# Side-chain swaps in an antibody Fv against a MazG domain protein

The target is a bacterial protein containing the putative catalytic core domain of the NTP pyrophosphohydrolase MazG.

Target sequence: MDLVQLQKIVYQNKIEKGFNVTDIYQEFCLIQGELSEACEAYRKKKDDLGEELADVAIYLIGLSEILGINLEEEIMKKIEKNEKRIYENRDGVLVKVKE

Starting Fv, with its heavy chain (HC) and light chain (LC) each numbered sequentially: VH: QVQLVQSGAEVKKPGASVKVSCKAFGYIFTDHRIHWVRQAPGQGLEWVGWIIPLIGNTNYAQKFQGRVTMTRDTSISTAYMELSRLRSDDTAVYYCARNNMEANALDIWGQGTMVTVSS VL: DIQMTQSPSSVSASVGDRVTIACRASESVLSMLNWYQQRPGKAPQLLIYAASKLHSGVPSRFSGSGSGTDFTLTINSLQPEDFATYYCQQSFFNSSTFGGGTKLEIK

This is the structural model for those sequences.
Amino acid sequence: MDLVQLQKIVYQNKIEKGFNVTDIYQEFCLIQGELSEACEAYRKKKDDLGEELADVAIYLIGLSEILGINLEEEIMKKIEKNEKRIYENRDGVLVKVKE
Amino acid sequence: QVQLVQSGAEVKKPGASVKVSCKAFGYIFTDHRIHWVRQAPGQGLEWVGWIIPLIGNTNYAQKFQGRVTMTRDTSISTAYMELSRLRSDDTAVYYCARNNMEANALDIWGQGTMVTVSS
Amino acid sequence: DIQMTQSPSSVSASVGDRVTIACRASESVLSMLNWYQQRPGKAPQLLIYAASKLHSGVPSRFSGSGSGTDFTLTINSLQPEDFATYYCQQSFFNSSTFGGGTKLEIK
């Protein structure tokens, strides 16, 4: 199963359950909440960290489908762009100097 | 009342371009997608593409790649479809339709715009 | 690149008859299959979405079934206003596709 298929499955599940598919801001808020839950799971050494990370991914995948974004393509383009990016170390912080 | 109202009929010569408008009423324009579907005389429905009004992203049927451009103006809740380098087989009624994101279906259709391409 | 095949291409029937129209996808579209009715000279109208869900205001004599690749629209007890052309549409893939249509004519 590839990421494109996952986008369709996640979206279909949202429709079937009557979940939000129109209020984009609400989806961003949900992603932020799930990310906070994942961070807390790690800090408290809970054994559900994998489940929490899956929640973050599922929401992000669903939002991509709602917005008509091919997330797999965007990820691959960004990976290629990052491999070509040039950085300098400035006071212990890597700073982008060329794309 | 939820509806889509399209611009009037057009007659064009081969090689010209046409731009059809589709104004939305009675719902939040940016909550749903707009699809364009055409129907040649006596023929079935043919999907042309969609636009997402919120962000302007588009997806076109391969047949129309390079000849179709879909745009929108969210300030007046209006979508546009422009088809260039017209040919006689582009003669059709062009519909805009709302894809209701909660149903994933075309639940509201415009009245259609007849585009005739003749020399 | 999804192919949607409707059958039959036309059917003659009488008021009160039961009619079944088939739609087949070349690949699975899960349950993301819609049905539309188009009366002569009019824009299409949504009948069924998600394979089997009735759109608001559509009479209960219409029903849809199927999943994956094989789908059916059934009209029970045909009424005079049901003589029209019917289209299926897959909404699973980014490039949507319509079936070729089924014309329902009065016998």

All structures and binding effects here are predictions from computer-generated interfaces, not measurements.

## Step 1: LC M32→Q

Does LC M32→Q improve the binding of the starting design, or is it a liability?

Prediction: It is expected to be a liability. In the starting design, LC M32 of CDR-L1 rests against target Q12. Glutamine has a similar reach but ends in a polar amide, and the variant cannot be placed reliably on the target. Pairing two glutamines might look attractive, yet the result suggests that this spot suits methionine's nonpolar surface better. The starting design remains the template, meaning the best design so far and the one on which the next swap is made.

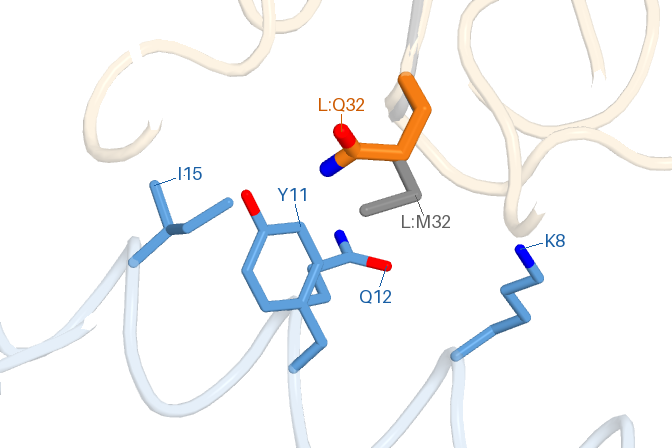
LC M32→Q is laid onto the template's pose near target K8, Y11, Q12 and I15, with the old side chain gray, the new one orange and target residues blue. The close-ups each come from a single predicted structure, whose polar contacts are dashed; a bond that most other predictions lack is treated as absent in the text.

## Step 2: HC H32→Y and HC N57→V

How would you characterise the impact of HC H32→Y together with HC N57→V on the bound state?

Prediction: The modelled bound state is destabilised. HC H32 in CDR-H1 only grazes target T22, while HC N57 in CDR-H2 lightly brushes target L67, G68 and I69. One swap installs a larger ring, and the other trades a hydrogen-bonding amide for a branched hydrocarbon. No dependable complex emerges, and the loss cannot be assigned to either swap alone. Neither is kept.

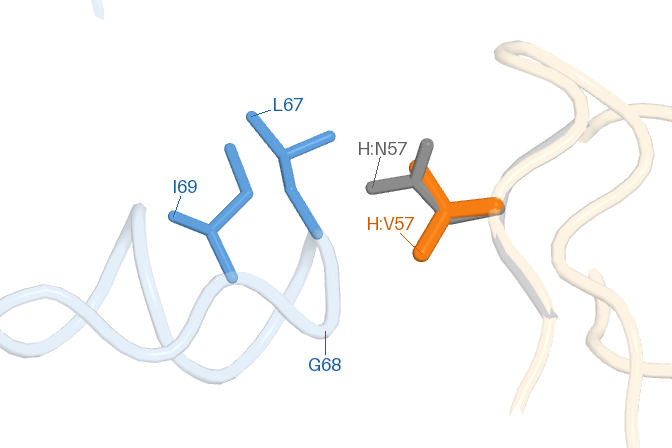
HC N57→V is overlaid on the template's pose beside target L67, G68 and I69.

## Step 3: HC M101→K

Statement: HC M101→K would impair recognition of the target. True?

Prediction: True, recognition is predicted to suffer. HC M101 in CDR-H3 lies against target Y11 and also hydrogen-bonds to it through the binder's backbone. Lysine could in principle keep a backbone bond, but it brings a charge to a place where a neutral, sulfur-containing chain meets an aromatic residue. The cost of partly burying that charge is a plausible explanation, although the variant's binding geometry is uncertain. The template keeps methionine.

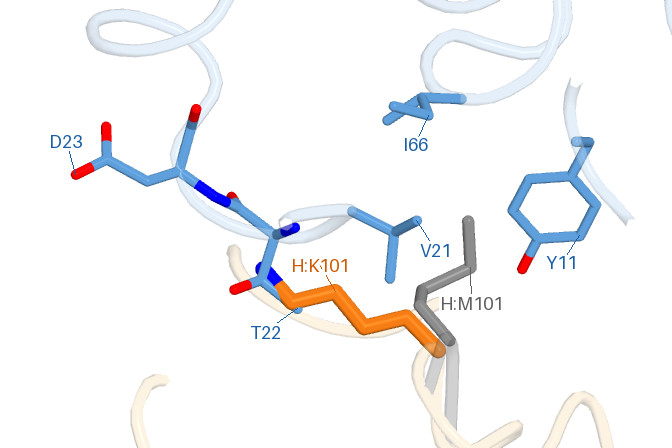
HC M101→K is superimposed on the template's pose among target Y11, V21, T22, D23 and I66.

## Step 4: HC E102→L

Is HC E102→L expected to increase the affinity of the binder for the target?

Prediction: No, a decrease is expected. HC E102 in CDR-H3 makes only glancing contact with target I15, V21 and T22. Leucine might seem a natural partner for the two hydrophobic members of that group, but the variant settles into no convincing bound arrangement. Glutamate may be better suited to a partly exposed position, though such faint contacts do not establish the reason. The swap is dropped.

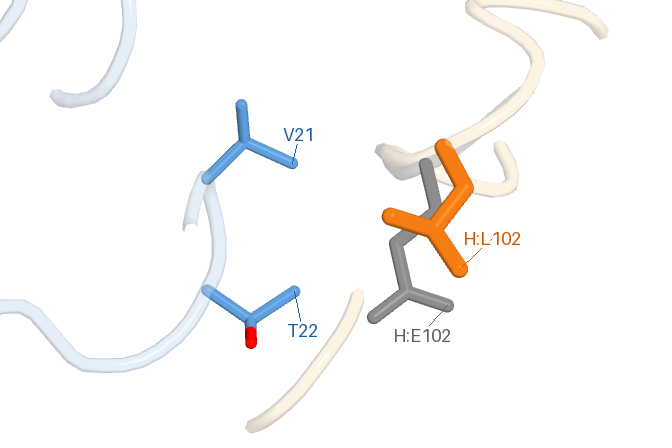
HC E102→L is shown with target V21 and T22.

## Step 5: HC R33→W

Is the HC R33→W variant a stronger or weaker binder than the template?

Prediction: Weaker, as modelled. HC R33 in CDR-H1 hydrogen-bonds to the backbone of target E65 and I66, near the end of a helix. Exposed carbonyl oxygens at a helix end are good partners for arginine's positive charge and multiple donors. Tryptophan is neutral, rigid and a more limited donor, so it probably cannot reproduce those bonds. Its own contacts remain unresolved, and arginine stays.

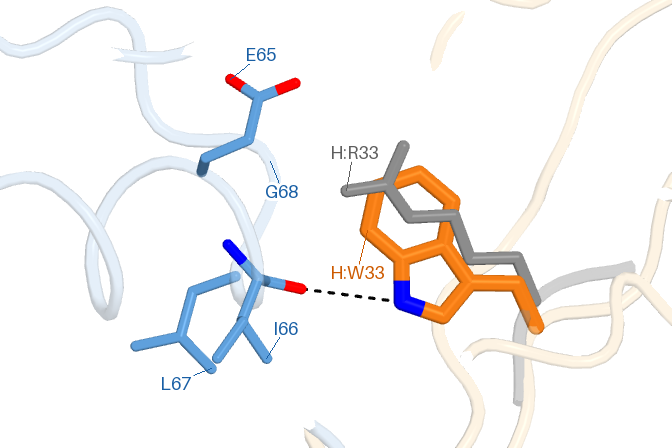
HC R33→W is shown beside target E65, I66, L67 and G68.

## Step 6: LC L30→F and LC F93→L

How does the variant carrying LC L30→F and LC F93→L compare with the template in its affinity for the target?

Prediction: Its computed affinity falls short of the template's. LC L30 in CDR-L1 sits against target I9, an ordinary pairing of aliphatic side chains, and LC F93 in CDR-L3 just reaches target K8. Both positions stay hydrophobic, which hints that shape matters here as well as oiliness. With no trustworthy pose and neither swap tested alone, the responsible position is unknown. The template is unchanged.

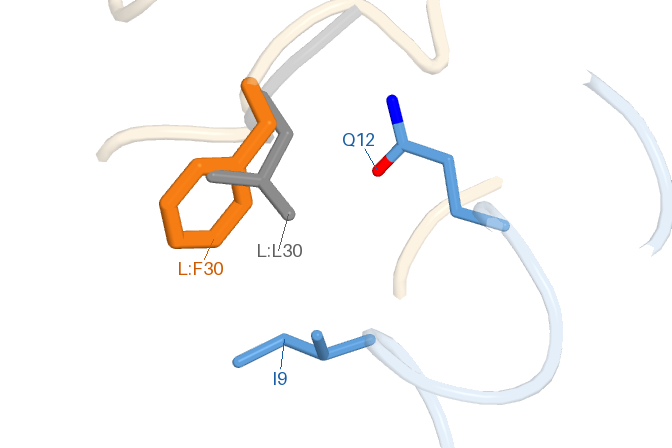
LC L30→F is laid onto the template's pose next to target I9 and Q12.

## Step 7: HC E102→F

Does HC E102→F improve binding, or is it a liability?

Prediction: It is a predicted liability. Phenylalanine offers a broad ring where HC E102 skims target I15, V21 and T22, but no well-defined complex results. Leucine and phenylalanine have now both fared worse than glutamate. This suggests that extra hydrophobic surface here does not make up for losing the acidic side chain, which the template retains.

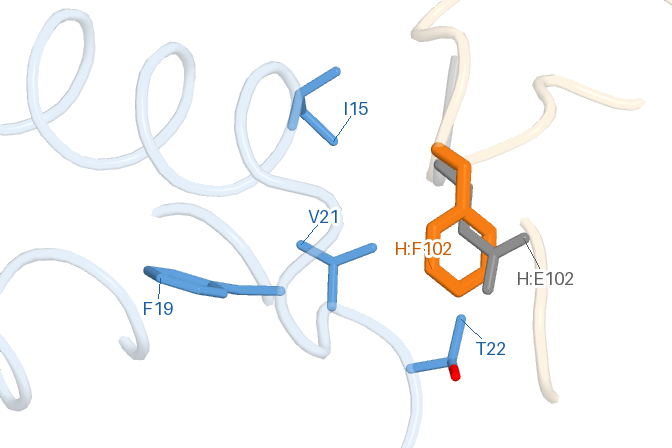
HC E102→F is shown with target I15, F19, V21 and T22.

## Step 8: HC M101→K and LC M32→F

What is the impact on the bound state of combining HC M101→K with LC M32→F?

Prediction: The bound state is expected to be destabilised. The pair replaces the methionines that meet target Y11 and Q12, and leaves the Fv's placement in doubt. HC M101→K is already unfavourable alone in step 3, so it could account for the loss. The aromatic ring at LC 32 does not rescue it, but its separate effect cannot be read from this variant. Both methionines stay.

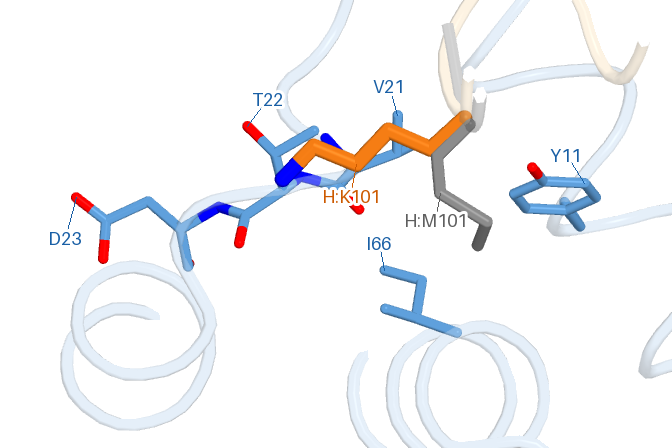
HC M101→K from the paired variant is overlaid on the template's pose near target Y11, V21, T22, D23 and I66.

## Step 9: HC M101→F

Statement: HC M101→F would impair recognition of the target. True?

Prediction: True, poorer recognition is expected. Phenylalanine keeps the position hydrophobic and might conceivably stack with target Y11. However, no reliable structure shows it preserving either the packing or the backbone hydrogen bond of HC M101. Since both a charged chain and a rigid ring lose out, the site appears to favour methionine's combination of low polarity and flexibility. The swap is set aside.

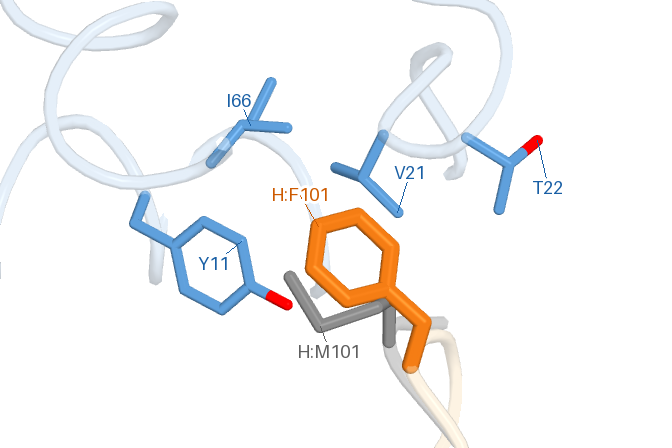
HC M101→F is shown among target Y11, V21, T22 and I66.

## Step 10: HC A103→I

Is HC A103→I expected to increase the binder's affinity for the target?

Prediction: Yes, an increase is expected. HC A103 in CDR-H3 has no consistent contact with the target, whereas the longer isoleucine just reaches target I15. A little added hydrophobic contact may help, and a branched side chain might also restrict the loop's motion. The new contact is too light to explain the gain with certainty. This variant becomes the template.

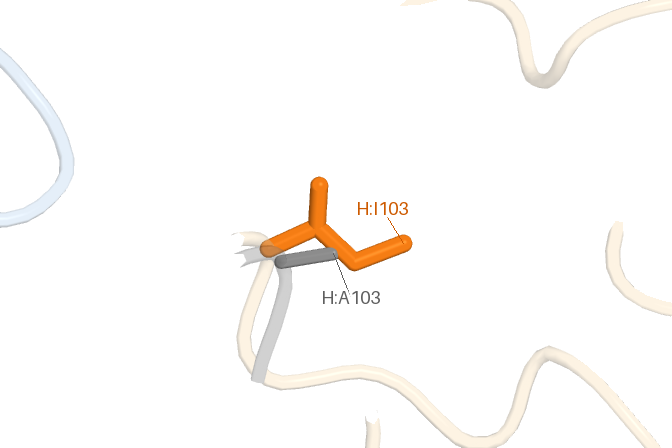
HC A103→I is shown with no target residue close enough to be drawn.

## Step 11: HC H32→N

Is the HC H32→N variant a stronger or weaker binder than the template, which now carries HC I103?

Prediction: It is computed to be weaker. HC H32 has only a marginal contact with target T22, yet the smaller asparagine leaves the complex without a clear geometry. That contact hardly explains the loss, and the histidine ring may instead help to shape CDR-H1. This reading is compatible with step 2, although tyrosine there comes with a second swap. Histidine is retained.

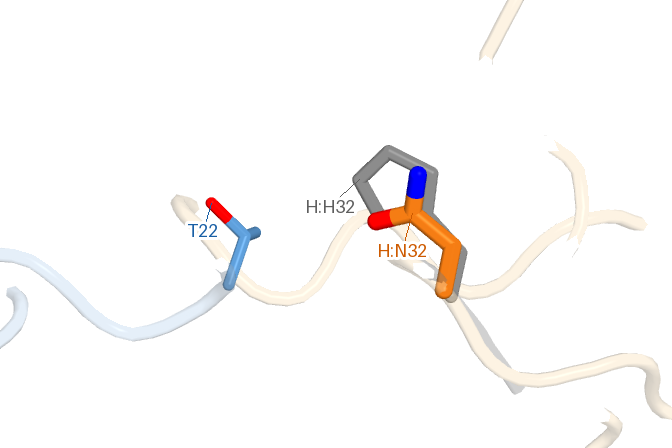
HC H32→N is shown beside target T22.

## Step 12: LC F92→E

Could you tell me how the LC F92→E variant compares with the template in affinity?

Prediction: Its modelled affinity falls far short. LC F92 in CDR-L3 leans on target K8. Glutamate might be imagined to form a salt bridge with that lysine, but no credible pose supports the idea. Lysine has a long hydrocarbon stem beneath its charged tip, and the large loss suggests that covering it with a ring is worth more here than offering an opposite charge. Phenylalanine stays.

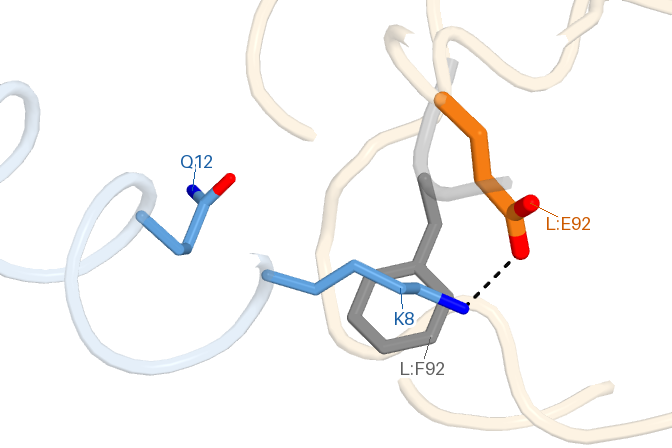
LC F92→E is shown with target K8 and Q12.

## Step 13: HC I52→W and LC F92→E

Does pairing HC I52→W with LC F92→E improve binding, or is it a liability?

Prediction: It is predicted to be a severe liability. HC I52 in CDR-H2 nestles against target L67, and LC F92 against target K8. With both replaced, the binding mode is undetermined. Tryptophan may crowd target L67, but LC F92→E causes a large loss by itself, so this step says little about tryptophan alone. Neither swap is carried forward.

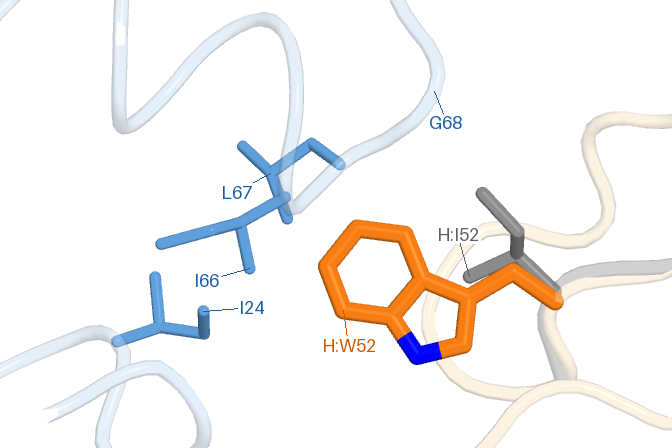
HC I52→W is superimposed on the template's pose near target I24, I66, L67 and G68.

## Step 14: HC I52→V

How would you characterise the impact of HC I52→V on the bound state?

Prediction: The modelled bound state is greatly stabilised. Valine is one carbon smaller than isoleucine and keeps the contact with target L67. The new interactions appear elsewhere: HC I55 now packs against target I69, and HC R33 forms a salt bridge with target E65. HC R33 also comes close to the like-charged target K8, a possible repulsion that seems to be outweighed.

A reasonable inference is that the smaller side chain lets the neighbouring residues settle more snugly around the helix end. HC V52 joins HC I103 in the template.

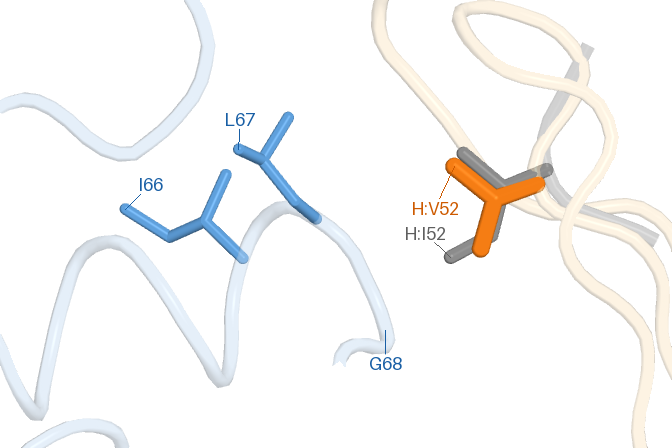
HC I52→V is shown beside target I66, L67 and G68.

## Step 15: HC L54→V and LC F93→S

Statement: HC L54→V together with LC F93→S would impair recognition of the target. True?

Prediction: Not true; recognition is expected to improve. In CDR-H2, HC L54 rests on target I24, while its valine replacement gives up that contact and only brushes target L67. In CDR-L3, the small, polar LC S93 grazes target K8 much as LC F93 does.

Elsewhere, HC R33 no longer lies close to target K8. Relief of that repulsion could explain the gain, though neither swap can be credited separately. Both are kept.

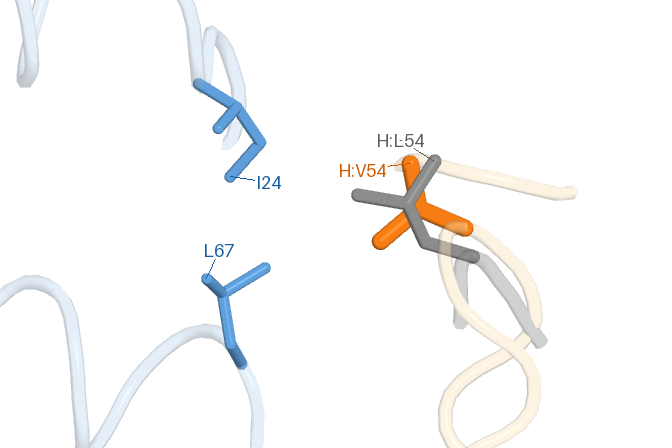
HC L54→V is shown with target I24 and L67.

## Which design is best overall?

The best design carries HC I52→V, HC L54→V, HC A103→I and LC F93→S. It is predicted to bind far better than the starting Fv, and its interface is modelled with moderate confidence.

Final sequence: VH: QVQLVQSGAEVKKPGASVKVSCKAFGYIFTDHRIHWVRQAPGQGLEWVGWIVPVIGNTNYAQKFQGRVTMTRDTSISTAYMELSRLRSDDTAVYYCARNNMEINALDIWGQGTMVTVSS VL: DIQMTQSPSSVSASVGDRVTIACRASESVLSMLNWYQQRPGKAPQLLIYAASKLHSGVPSRFSGSGSGTDFTLTINSLQPEDFATYYCQQSFSNSSTFGGGTKLEIK

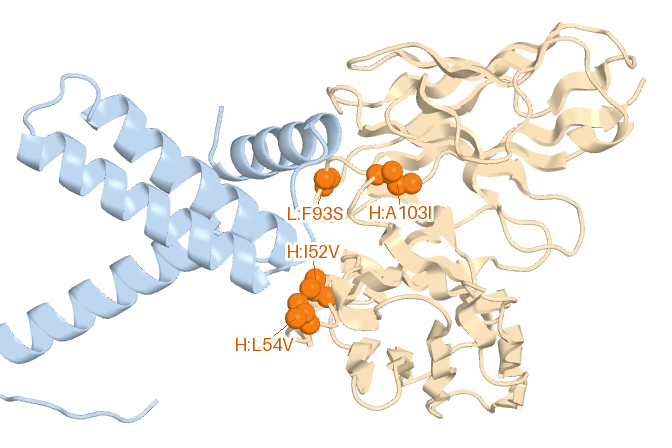
The whole final complex is shown with the target pale blue, the binder pale orange and the side chains that differ from the start as orange spheres.

## What does this target want from a binder?

Along the target helix bearing K8, Y11 and Q12, the predictions favour uncharged packing supported by hydrogen bonds. Flexible HC M101 lies against target Y11 and I66 and bonds to Y11 through its backbone, while HC N104 also rests on that tyrosine. LC M32 covers target K8 and Q12, aromatic LC F92 leans on K8, and polar LC N94 hydrogen-bonds to it.

Around target E65 to I69, they favour hydrogen-bond donors for the backbone and compact hydrophobic side chains for L67. HC R33 and HC N57 bond to the backbone of target E65 and G68 respectively, with HC W50 lying against G68. HC V52 and HC I55 share target L67, and HC I55 extends to target I69. Valine is strongly preferred to isoleucine at HC 52.

At the margins, HC D31 meets target T22. The predictions favour histidine at HC 32, glutamate at HC 102 and isoleucine at HC 103, along with the smaller HC V54 and LC S93 as a pair.

They disfavour lysine or phenylalanine at HC 101, glutamine at LC 32, tryptophan at HC 33, asparagine at HC 32 and large hydrophobic residues at HC 102. The costliest single swap in predicted binding replaces the ring at LC 92 with an acid, even though its target neighbour is a lysine.